Target, a DUF3601 domain-containing protein from Capnocytophaga: MKTIGISKYYHIYQKPGDRRFYVQMPEQILEFRFCELLEFRGKVQAIDLSAHFDYSQPGIEILTFCGGKYLCVFTTVQIVDLQKLLFEIFEGVSEKEIFTKYVLL

Starting design, a 67-residue minibinder: GISEEEARKKLLKIIEKFKKAGAKFKLLSLEGYILTFLHINEESINEFDFYFDENGNFLSVKIKNVN

The site on the target combined strand residues, including Q28, I62, T64, K69, Y70, L71 and V73, with loop residues such as E27, S56, P58 and I60. The binder met it with its first helix and several strands and loops. All structures and binding effects described here were computed, and only experiments could confirm them. Each variant was made from the best design so far, called the working design, and compared with it. Mutations always refer to the binder.

## Variant 1: F18Y+F48I

Binder F18, in the first helix, rested against target I62 and L71, while F48, in the third strand, lay against target L71 and V73. According to the prediction, F18Y+F48I made the binder far worse at holding the target.

No reliable bound arrangement emerged, so the new contacts could not be read. Adding a hydroxyl and removing a ring beside the same nonpolar patch may have spoiled the fit, but neither mutation could be blamed individually. The starting design was kept.

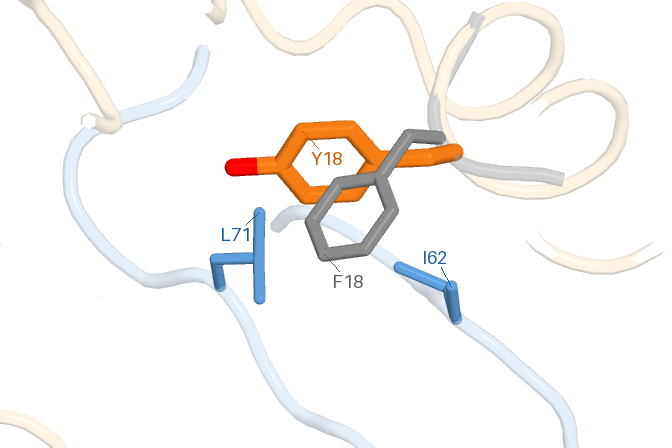
F18Y is shown with the old side chain in gray, the new one in orange, and target I62 and L71 in blue. Only one of the repeated predictions is pictured each time, with dashes for its possible hydrogen bonds; the text follows the consensus of the predictions, so the two can differ.

## Variant 2: I14T

Binder I14, in the first helix, sat against target P58 and I60. For I14T, the computed binding verdict was neutral.

The smaller, more polar threonine only grazed target P58, I60 and I62. Binder K17 gained contact with target I60, while binder K13 stopped packing against target S56. These shifts may have offset one another, or the isoleucine may have contributed little. The mutation was not carried into the next variant.

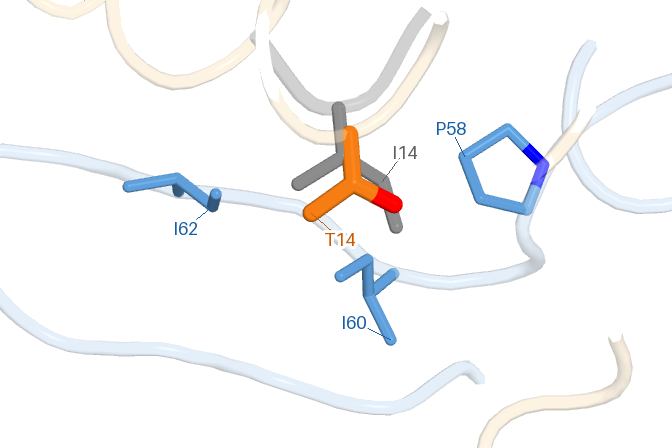
I14T is shown with target P58, I60 and I62.

## Variant 3: N41A

Binder N41, in the second strand, touched target K69 and hydrogen-bonded to its backbone. The binder with N41A was predicted to outbind the working design by a wide margin.

Alanine kept the contact with K69 without the hydrogen bond. Binder E43 also lost its salt bridge to that lysine, and binder K17 gained contact with target I60. These contacts did not readily explain so large a gain. One possibility is that asparagine fitted poorly, or that its hydrogen bond did not repay the cost of stripping water from the amide. N41A entered the working design.

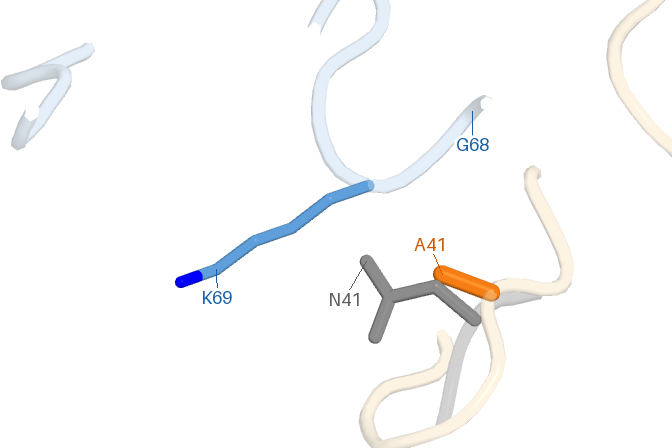
N41A is shown with target G68 and K69.

## Variant 4: I14T

With A41 in place, I14T again replaced the isoleucine that lay against target P58 and I60. All told, this variant was expected to bind about as well as the working design.

As before, threonine made only glancing contact with target P58, I60 and I62. The same result in two backgrounds suggested that close packing by this side chain was dispensable. The working design stayed as it was.

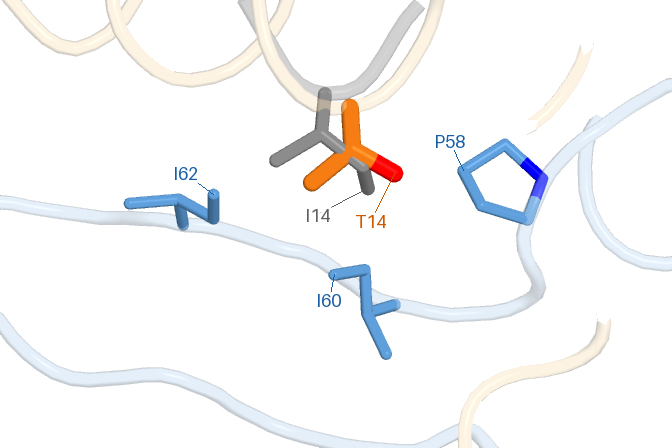
I14T is shown beside target P58, I60 and I62.

## Variant 5: H39W

Binder H39, in the second strand, hydrogen-bonded to the backbone of target G68 and leaned on target Y70 and L71. The modelled verdict on H39W was that it strongly destabilized binding.

Tryptophan touched target K69, Y70 and L71 but made no bond to G68. Histidine probably suited this spot because its compact ring could pack while placing a nitrogen near the backbone, a geometry the larger ring did not reproduce. H39 was retained.

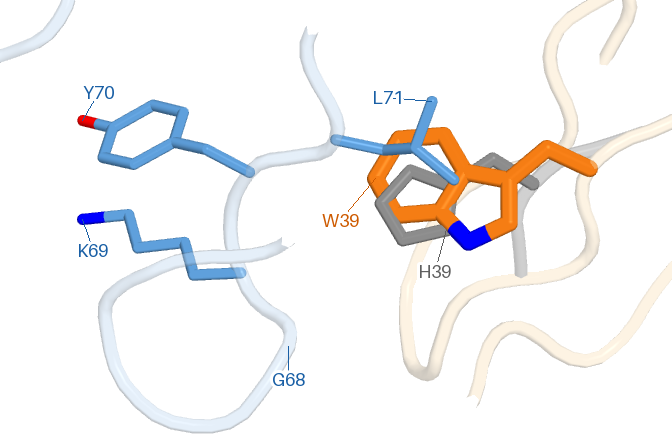
H39W is shown with target G68, K69, Y70 and L71.

## Variant 6: F37I+I63H

Binder F37, in the second strand, only brushed target L71, whereas I63, in the fourth, rested on target E27 and Q28. With F37I+I63H, predicted binding went down sharply.

I37 had no lasting contact with the target, H63 kept only Q28, and binder H39 lost target Y70. A polar ring may have fitted the carbon portions of E27 and Q28 less well than isoleucine did, though the effects of the two mutations were not separated. The pair was set aside.

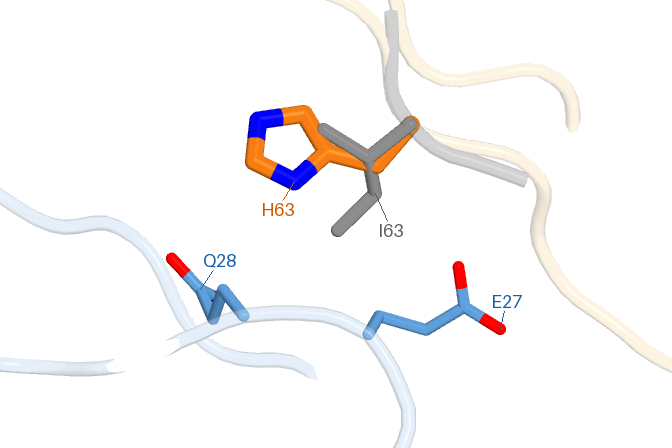
I63H is shown with target E27 and Q28.

## Variant 7: F48L

F48L removed the binder ring that covered target L71 and V73 while keeping the position nonpolar. According to the prediction, it made the binder worse at holding the target.

Leucine scarcely reached either residue. Binder V61 picked up target V73, but binder K17, H39 and I63 lost their packing with target I60, Y70 and Q28, respectively. Hydrophobic character alone was apparently insufficient, and the reach and flat face of the ring may have helped seat the wider interface. F48 stayed.

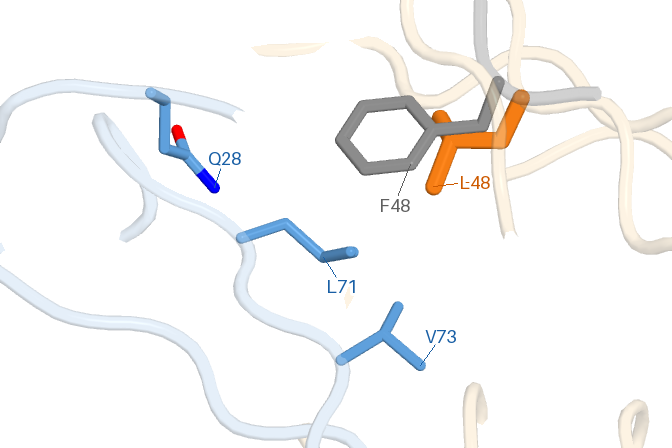
F48L is shown with target Q28, L71 and V73.

## Variant 8: A23I

Binder A23, in a loop, made light contact with target T64 and L71. For A23I, the computed binding verdict was strongly unfavorable.

Isoleucine packed against both residues, but binder A21 lost its contact with target I62 and its backbone hydrogen bond to target T64. Binder H39 also lost target Y70. The added bulk probably wedged the surfaces apart, so that closer local contact came at the expense of the neighbors. The working design kept A23.

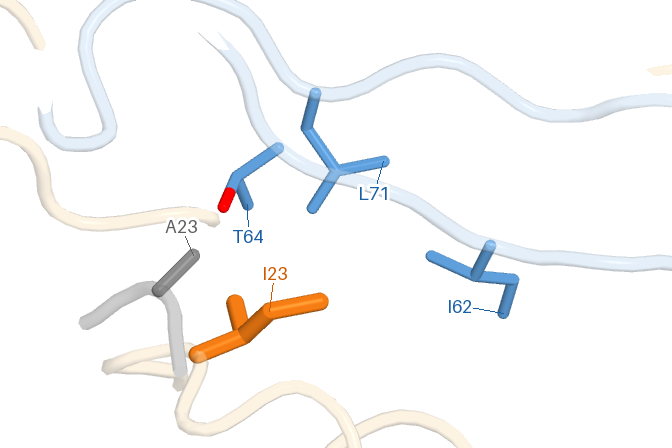
A23I is shown with target I62, T64 and L71.

## Variant 9: K10S+A41Y

Binder K10, in the first helix, hydrogen-bonded to the backbone of target Y55 and touched target S56, while binder A41 sat against target K69. The binder with K10S+A41Y was predicted to underperform the working design.

S10 made no persistent contact, and Y41 lay against target G68 and K69. Binder K13 lost a hydrogen bond to target S56, and the backbone of binder I63 gained one to target E27. Serine was probably too short to reach the target loop, and tyrosine may have been too bulky, but either could have caused the decline. Neither was kept.

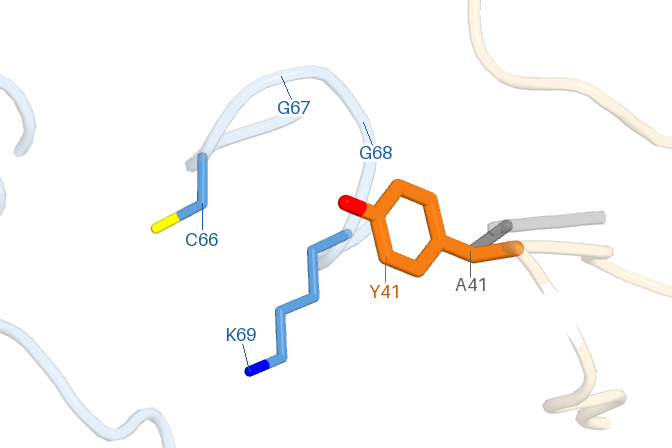
A41Y is shown with target C66, G67, G68 and K69.

## Variant 10: I14M+F48E

This pair replaced binder I14, which touched target P58 and I60, and binder F48, which covered target L71 and V73. All told, the I14M+F48E variant was expected to bind far more weakly.

The binder could not be placed on the target with confidence. Putting a charged glutamate against a nonpolar patch is usually costly, which made F48E a plausible cause, although I14M was never tested alone. Both were dropped.

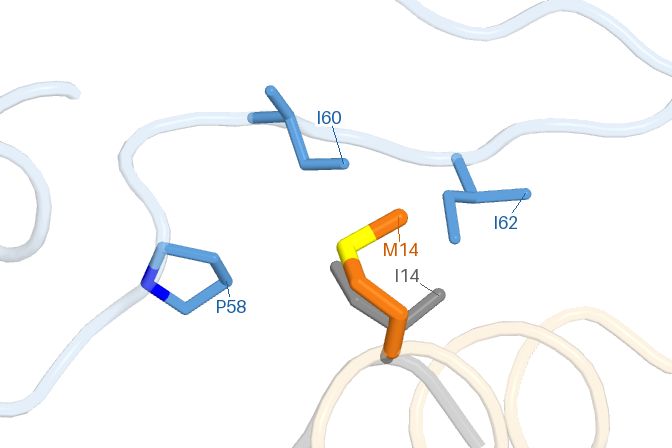
I14M is shown with target P58, I60 and I62.

## Variant 11: K17L+F58T

Binder K17, in the first helix, lay along target P58, I60 and I62 and formed a salt bridge with target E61. Binder F58, in a loop, touched target I60 and T75. In the modelled complex, K17L+F58T destabilized binding.

Leucine kept I60 and I62 but lost P58 and the salt bridge. T58 had no sustained contact, although binder L59 now met target I60. Lysine offers both a long nonpolar stem and a polar tip, and phenylalanine a broad packing surface, so either loss could have mattered. The working design was unchanged.

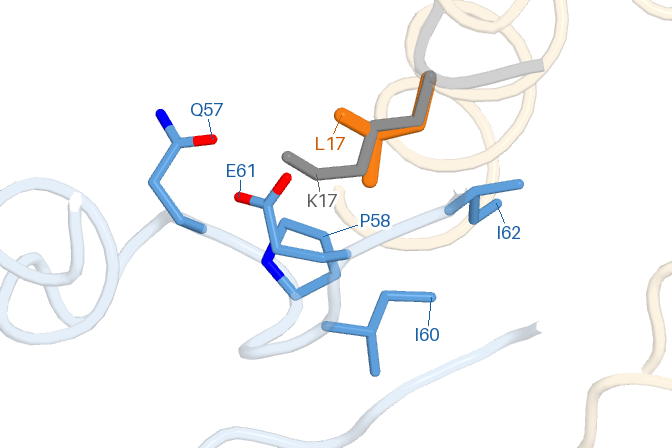
K17L is shown with target Q57, P58, I60, E61 and I62.

## Variant 12: I40K

Binder I40 sat in the second strand, with no regular contact with the target. With I40K, predicted binding fell steeply.

Lysine did not engage the target either, and neighboring H39 lost its packing against target Y70. The contacts alone did not account for the size of the effect. Because side chains alternate sides along a strand, I40 may have faced the binder's own core, where a charge could disturb the fold supporting H39. I40 was retained.

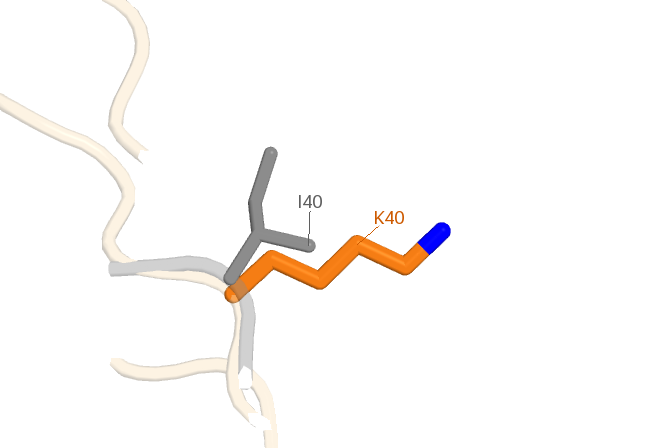
I40K is shown with no target residue close enough to be drawn.

## Variant 13: F18V

F18V shrank the binder helix residue that rested on target I62 and L71. According to the prediction, it made the binder better at holding the target.

Valine kept only I62. Binder K17 lost contact with target I60, while the backbone of binder I63 gained a hydrogen bond to target E27. A smaller nonpolar side chain may have let the binder settle more comfortably, a reading compatible with the poor prediction for the earlier pair containing F18Y. F18V joined N41A in the working design.

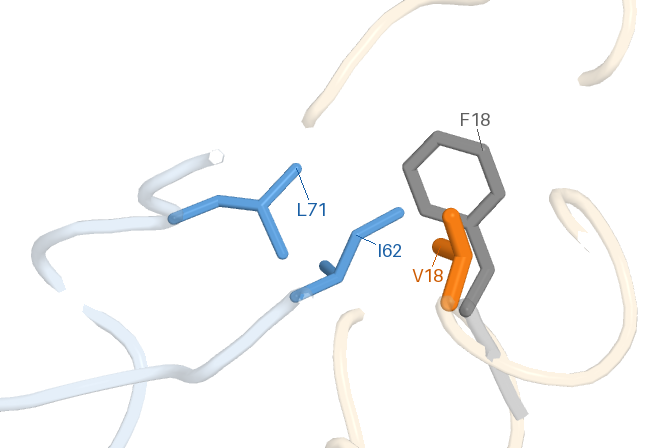
F18V is shown with target I62 and L71.

## Variant 14: I14T+F37I

In the updated working design, binder I14 lay against target P58 and I60, and binder F37 packed against target L71. For I14T+F37I, the computed binding verdict was favorable.

Both new side chains touched lightly, T14 at target P58, I60 and I62, and I37 at target L71. A hydrogen bond appeared between the backbones of binder F58 and target P58. Binder K10 gained contact with target Q57, while binder K13 lost target P58.

Trimming these side chains may have allowed the backbones to approach. Neither mutation was tested alone alongside V18, so the credit belonged to the pair, and both were carried forward.

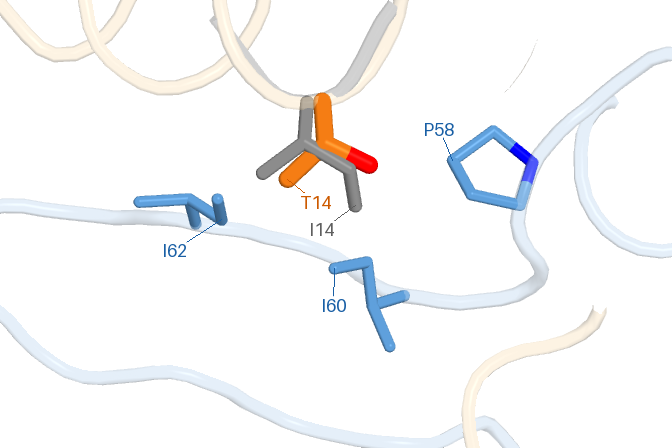
I14T is shown near target P58, I60 and I62.

## Variant 15: F48Y

F48Y added a hydroxyl to the binder ring lying over target L71 and V73. The binder with F48Y was predicted to roughly match the working design.

Tyrosine preserved that packing and added hydrogen bonds to target Q28 and the backbone of target L71. The ring seemed to be what mattered, with the new bonds perhaps only repaying the cost of taking the hydroxyl out of water. F48 was kept.

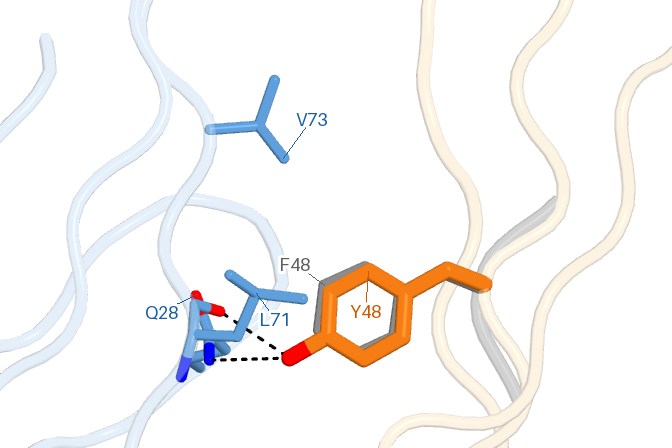
F48Y is shown with target Q28, L71 and V73.

## Variant 16: A21S

Binder A21, in the first helix, nestled against target I62 and L63, and its backbone hydrogen-bonded to target T64. All told, the A21S variant was expected to bind about the same as the working design.

Serine kept all of these interactions. It was probably small enough to fit the same space, and a bond made by the backbone did not require alanine. The mutation was not adopted.

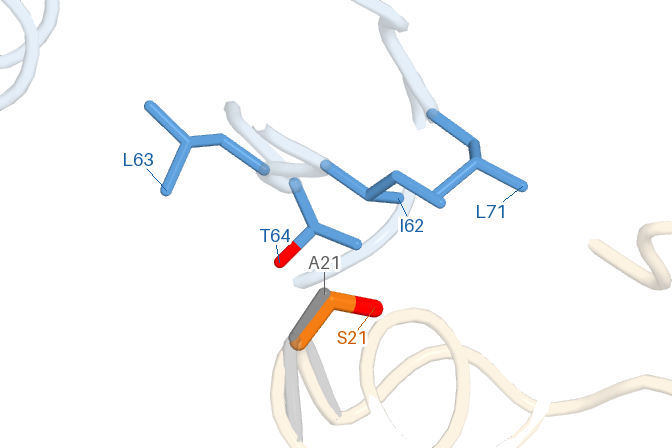
A21S is shown with target I62, L63, T64 and L71.

## The resulting design

The best design overall carried I14T+F18V+F37I+N41A. It was predicted to bind far better than the start, and its interface was modelled with confidence.

Final sequence: GISEEEARKKLLKTIEKVKKAGAKFKLLSLEGYILTILHIAEESINEFDFYFDENGNFLSVKIKNVN

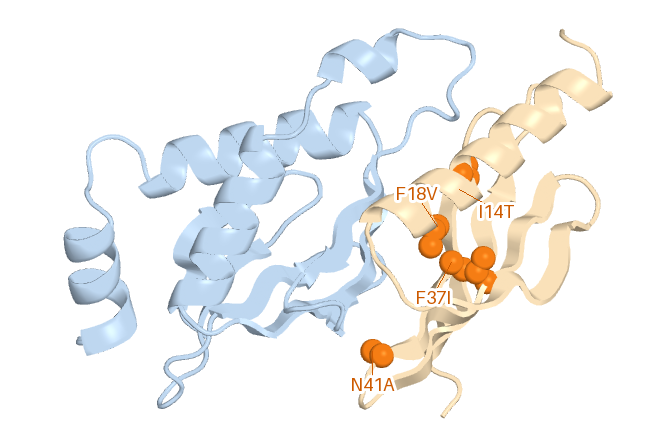
The whole final complex is shown with the target in pale blue, the binder in pale orange, and the side chains that differ from the start as orange spheres.

## What this target wants from a binder

The predictions favored aromatic cover over the target's nonpolar patch. Binder position 48 did best with phenylalanine or tyrosine against target L71 and V73. Binder F50 and F58 extended that cover across target I60, I62, V73 and T75, although F50 was never varied and F58 was changed only in a pair.

Around that patch, the favored design reached the target's backbone with polar side chains: binder H39 to target G68, and the long lysines K10, K13 and K17 to target Y55, S56 and I60, respectively. Only H39 was tested alone among these. Binder I63 supplied nonpolar packing against target E27 and Q28.

Elsewhere on the binder, the predictions favored modest size: alanine at 41 and 23, valine at 18, alanine or serine at 21, and threonine at 14 together with isoleucine at 37. They argued against extra bulk at 23 or 39, loss of the ring at 48, and lysine in place of the nonpolar I40, even though that residue made no consistent contact with the target.